# Designing a minibinder for a CheW-like domain

How does a small protein grip a surface made largely of hydrophobic side chains and exposed backbone? The first calls for a close fit of shapes, the second for well-placed hydrogen bonds. This site, on a CheW-like domain protein from Spirochaetota, poses both problems across a proline-rich loop, neighbouring strands and a C-terminal helix. The binder has 63 residues, with an N-terminal loop and two helices facing the site.

Target sequence: MSDEPVKYLLFTCGDTDYAIPSLLVREIVSGLPVYPVPFVPTWVRGLLNRHGEPFVVLDPEVLFGRDPLKGSTALLLSVPGDQVSLRITDVCEFLTVPESDLHRISAPDESAVFFLGAVTSSRGDVFVLNIHSILERLAVDVGSS

Starting binder sequence: MIEYTEPPNLEAMSDDELDESGERYATAVQILSGISKPPEARQAWRDNLAQFEAEAERRRRAR

Every verdict on binding here rests on assessing the interface in a computed structure, and nothing is measured. Each step edits the running best and is compared with it, and only an improvement is carried forward.

## Step 1: F52I

Binder Phe52, in the second helix, rests against target Pro38 and Phe39. How does F52I alter recognition of the target?

Prediction: recognition worsens. Isoleucine keeps the contact with Phe39 but loses Pro38, probably because a broad aromatic face spans this pair better than a branched chain does. A new hydrogen bond from binder Thr5 to the backbone of target Val40 does not make up the difference.

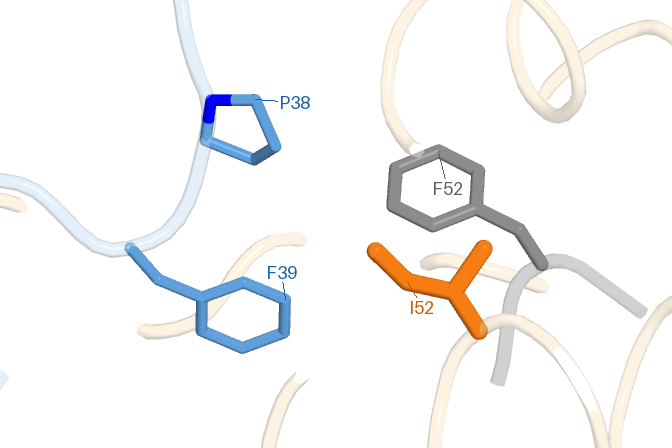
F52I beside target Pro38 and Phe39, with the old side chain in gray, the new one in orange and target residues in blue. The close-ups each come from a single predicted structure, whose polar contacts are dashed; a bond that most other predictions lack is treated as absent in the text.

## Step 2: P8F

Binder Pro8, in the N-terminal loop, also meets target Pro38 and Phe39. In which direction does P8F move binding?

Prediction: downward, as modelled binding deteriorates. The phenylalanine touches Pro38 but lets go of Phe39. Proline's compact ring may fit better here, while also stiffening the binder's loop.

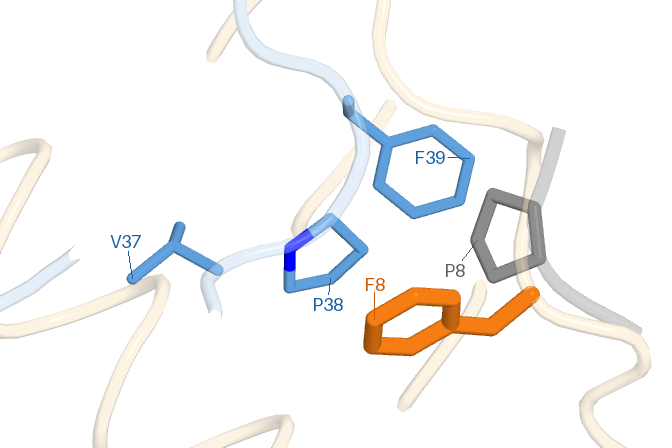
P8F with target Val37, Pro38 and Phe39.

## Step 3: R24A

Binder Arg24, in the first helix, lies against target Tyr35. What change in affinity results from R24A?

Prediction: computed affinity falls. Alanine loses Tyr35 and only grazes target Pro36, Val37 and Leu47. A methyl group is probably too short to cover the tyrosine ring.

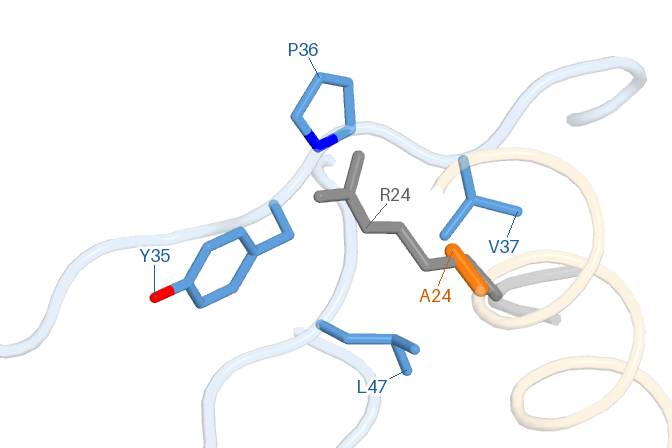
R24A with target Tyr35, Pro36, Val37 and Leu47.

## Step 4: P8Q

Binder Pro8, next to target Pro38 and Phe39, now becomes a polar glutamine. Is P8Q tolerated without loss of affinity?

Prediction: no, modelled affinity is lost. Glutamine finds no lasting contact with the target, although binder Thr5 gains contact with target Val40. Since both an aromatic and a polar replacement fare worse, proline's particular shape seems to matter.

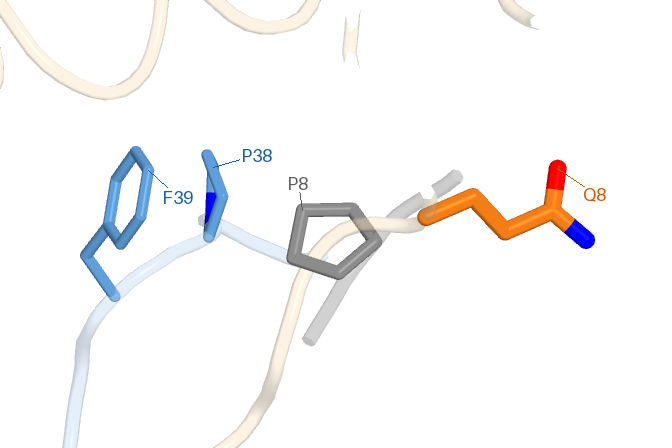
P8Q near target Pro38 and Phe39.

## Step 5: I31F

Binder Ile31, in the first helix, sits against target Pro54, Val56 and Gln83. What does I31F do to recognition?

Prediction: recognition worsens. The residue keeps Pro54 and Gln83 and forms a backbone-to-backbone hydrogen bond with the latter, but loses Val56. Contacts also shift elsewhere, suggesting that the bulky ring changes how the binder sits.

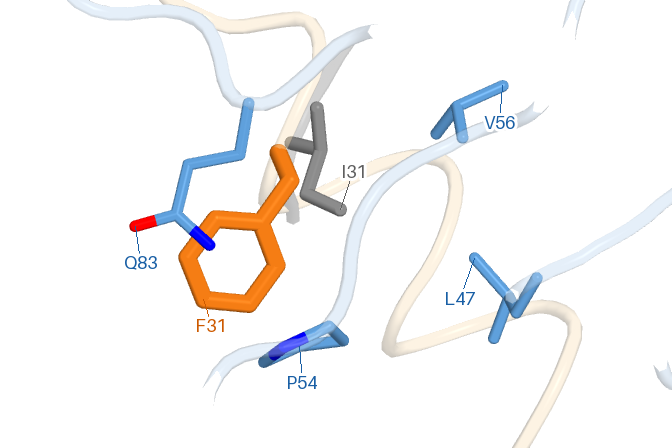
I31F with target Leu47, Pro54, Val56 and Gln83.

## Step 6: L32M

Binder Leu32, also in the first helix, meets Leu138 and Val142 on the target's C-terminal helix. Which way does binding move with L32M?

Prediction: downward, with weaker modelled binding. Methionine touches the same residues, so the contacts offer no clear explanation. Its more flexible, unbranched chain may fill the space less snugly.

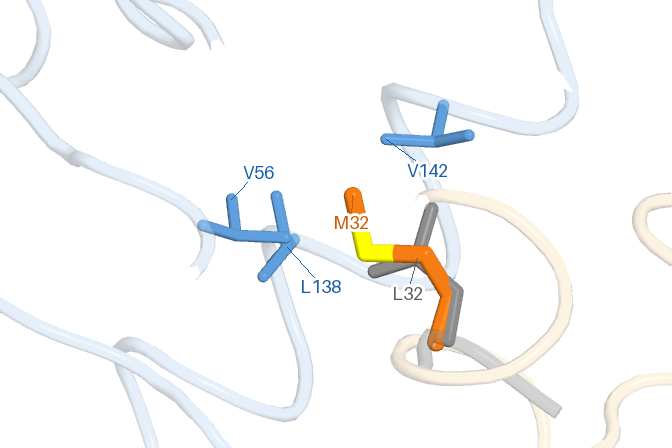
L32M with target Val56, Leu138 and Val142.

## Step 7: F52E

Binder Phe52, which covers target Pro38 and Phe39, becomes a glutamate. How does affinity respond to F52E?

Prediction: computed affinity falls sharply. The binder can no longer be placed on the target with confidence, so its new contacts are unknown. A carboxylate is costly to bury against nonpolar rings, which plausibly makes it more damaging than isoleucine.

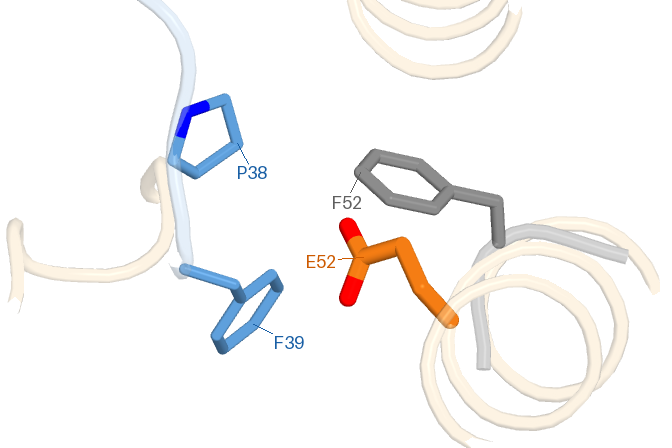
F52E with target Pro38 and Phe39.

## Step 8: P38R

The binder's own Pro38, in the loop between its helices, only brushes target Ala139. Is P38R tolerated without loss of affinity?

Prediction: yes, and modelled affinity even improves. Arginine lightly touches target Ala139 and Val140, too little to explain the gain. A long, positive side chain may suit the end of the target helix, where backbone carbonyls tend to be exposed. P38R joins the running best.

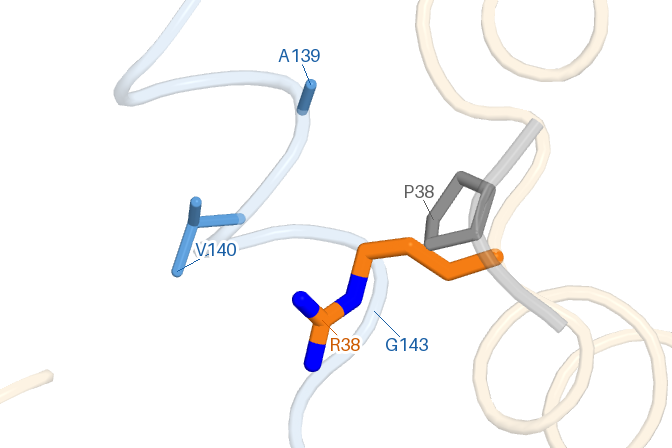
Binder edit P38R with target Ala139, Val140 and Gly143.

## Step 9: Y25M

Binder Tyr25, in the first helix, lies against target Pro38 and Phe39. How does Y25M change recognition?

Prediction: recognition worsens. Methionine keeps both partners, but binder Tyr4 loses target Phe39, binder Ile31 loses target Phe55, and binder Ser36 loses its hydrogen bond to the backbone of target Ala139. The rigid tyrosine ring may help seat the wider interface.

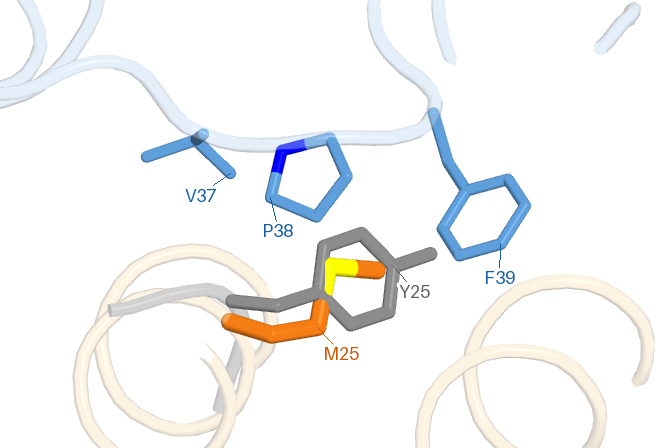
Y25M with target Val37, Pro38 and Phe39.

## Step 10: I2V

Binder Ile2, near the N-terminus, touches target Asp141 in the running best. In which direction does I2V shift binding?

Prediction: upward, as modelled binding improves. Valine contacts target Pro41 as well as Asp141, although binder Trp45 loses a hydrogen bond to the backbone of target Val142. The shorter side chain may settle more easily between the target's loop and helix. I2V is carried forward.

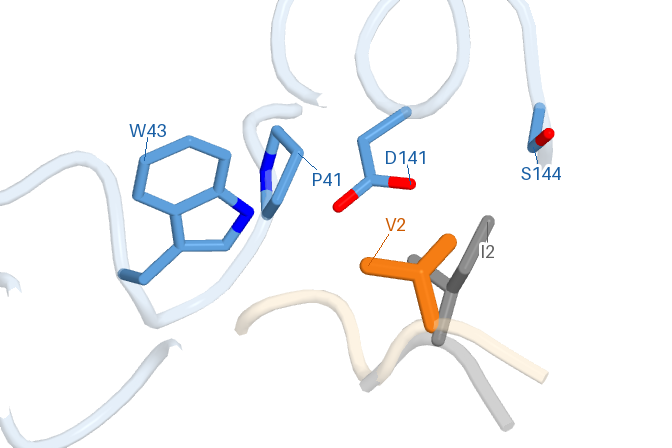
I2V with target Pro41, Trp43, Asp141 and Ser144.

## Step 11: I31F

In the running best, now carrying P38R and I2V, binder Ile31 contacts target Pro54, Phe55, Val56 and Gln83. What happens to affinity with I31F in this setting?

Prediction: computed affinity falls steeply. The backbone hydrogen bond with Gln83 forms again, but Phe55 and Val56 are lost. Neighbouring binder Leu32 trades target Val142 for Val56, suggesting that the ring pushes the helix out of position.

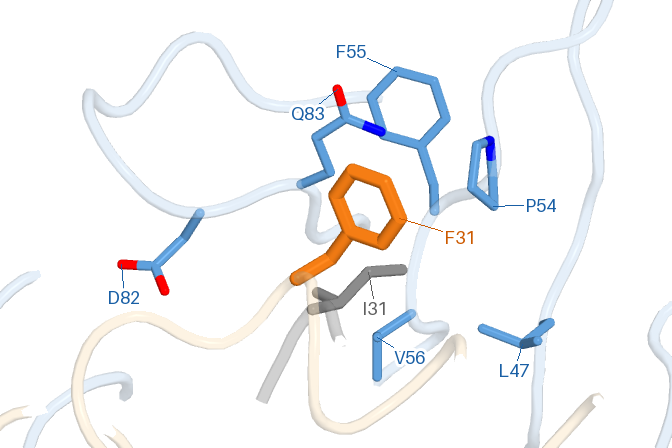
I31F with target Leu47, Pro54, Phe55, Val56, Asp82 and Gln83.

## Step 12: R38F

Binder Arg38 skims target Ala139, Val140 and Gly143. Can the binder take R38F without losing affinity?

Prediction: no, modelled affinity drops by a large margin. Phenylalanine sits more firmly against Ala139 and Val140, yet binder Ser36 loses its hydrogen bond to the Ala139 backbone. This helix end appears to reward polar groups more than added nonpolar contact.

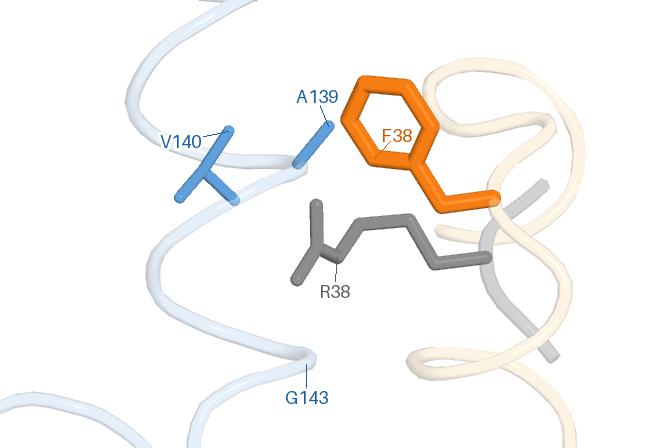
R38F with target Ala139, Val140 and Gly143.

## Step 13: Y4K

Binder Tyr4, in the N-terminal loop, touches target Phe39, Val40, Pro41, Ser144 and Ser145, and hydrogen-bonds to the backbone of target Asp141 and Val142. How does Y4K affect recognition?

Prediction: recognition worsens. Lysine replaces this network with only a hydrogen bond to the Ser144 backbone. Tyrosine probably suits the spot because it combines a ring for the hydrophobic loop with a hydroxyl for the helix end.

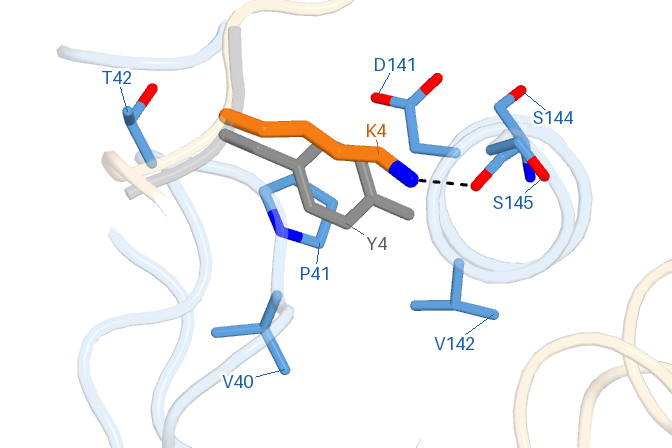
Y4K with target Val40, Pro41, Thr42, Asp141, Val142, Ser144 and Ser145.

## Step 14: W45F

Binder Trp45, in the second helix, rests on target Val142. Which way does W45F move binding?

Prediction: upward, with stronger modelled binding. Phenylalanine keeps Val142, while binder Arg38 gains a hydrogen bond to the backbone of target Ala139 and closer contact with target Val140. The smaller ring may let the binder settle nearer the target helix. W45F joins the running best.

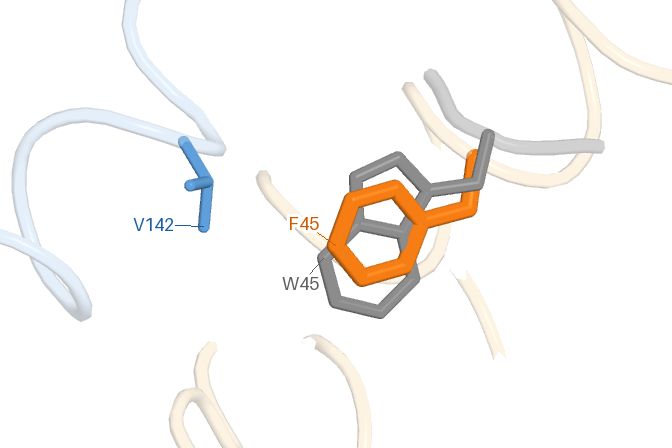
W45F with target Val142.

## Step 15: M1R

Binder Met1, at the tip of the chain, makes no persistent contact with the target. What change in affinity follows from M1R?

Prediction: computed affinity holds about steady. Arginine finds no stable partner either, so its charge probably stays in solvent. The running best keeps Met1.

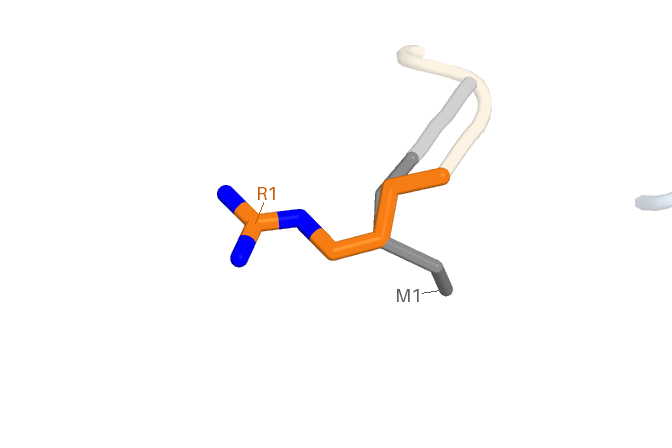
M1R, with no target residue close enough to be drawn.

## Step 16: I35G

Binder Ile35, at the end of the first helix, contacts target Asp82, Leu138 and Ala139. Is I35G tolerated without loss of affinity?

Prediction: no, the modelled loss is large. Glycine gives up Leu138 and Ala139 and merely grazes target Gly81 and Asp82. Removing the side chain likely leaves a hydrophobic gap, and glycine may also loosen the helix.

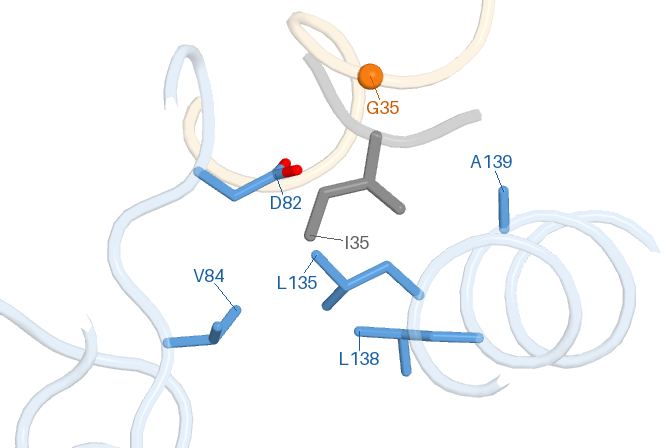
I35G with target Asp82, Val84, Leu135, Leu138 and Ala139.

## Step 17: R24H

Binder Arg24 now both lies against target Tyr35 and hydrogen-bonds to the backbone of target Pro36. How does R24H alter recognition?

Prediction: recognition is essentially unchanged. Histidine keeps Tyr35 but drops the hydrogen bond, while binder Tyr4 and Arg38 rearrange their bonds to the target's C-terminal backbone. Set beside the alanine result, this suggests that covering Tyr35 is the position's main job. Arg24 stays.

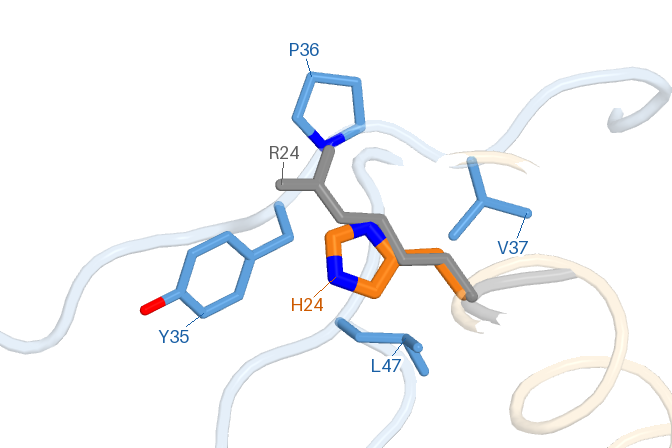
R24H with target Tyr35, Pro36, Val37 and Leu47.

## Step 18: E3K

Binder Glu3, in the N-terminal loop, hydrogen-bonds to target Thr42. In which direction, if any, does the charge reversal E3K move binding?

Prediction: modelled binding shows no clear change. Lysine makes the same bonds, which use the binder's backbone and so probably depend little on the side chain. Glu3 stays.

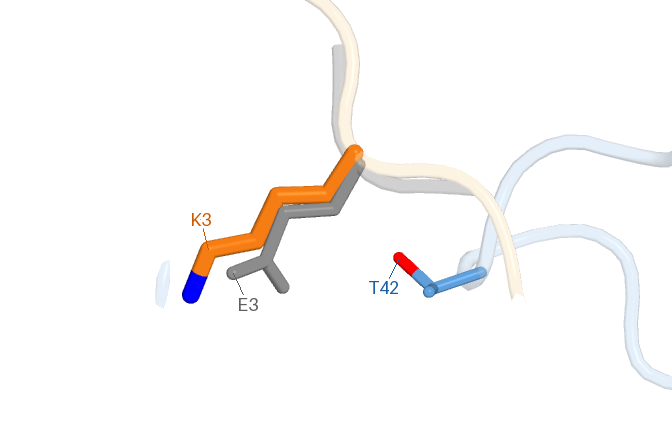
E3K with target Thr42.

## The design with I2V, P38R and W45F

The overall best comes from step 14 and carries these three edits. It is predicted to bind far better than the starting design, and its interface is modelled with confidence.

Final binder sequence: MVEYTEPPNLEAMSDDELDESGERYATAVQILSGISKRPEARQAFRDNLAQFEAEAERRRRAR

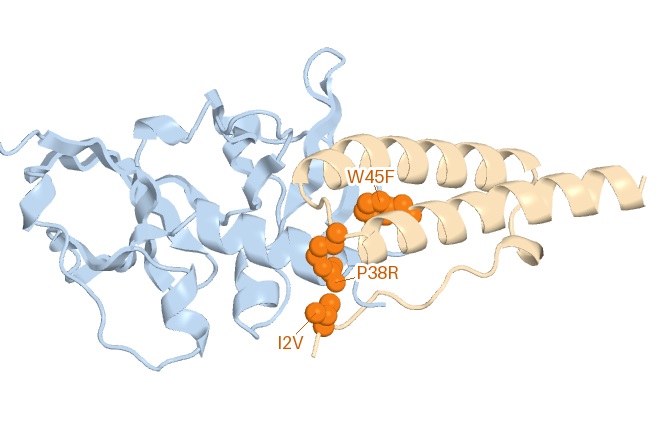
The whole final complex, with the target in pale blue, the binder in pale orange and the side chains that differ from the start as orange spheres.

## What this target wants from a binder

Around target Pro38 and Phe39, the predictions favor rings: binder Pro8, Tyr25 and Phe52. Binder Tyr4 links this loop to the target's C-terminus through its ring and its hydrogen bonds. Binder position 24 needs enough reach to cover target Tyr35, which arginine and histidine both supply.

Along the target's strands and C-terminal helix, the predictions favor the branched aliphatic side chains of binder Ile31, Leu32 and Ile35. Slightly smaller hydrophobic residues do better at binder positions 2 and 45, with valine beside target Pro41 and phenylalanine on target Val142. Binder position 38 favors arginine, which in the final model hydrogen-bonds to the backbone of target Ala139 and Val140. Binder positions 1 and 3 accept a change of charge with little effect.

The predictions argue most strongly against a negative charge at binder position 52, phenylalanine at 31 or 38, and removal of the side chain at 35. On this surface, fit appears to count for more than added hydrophobic bulk.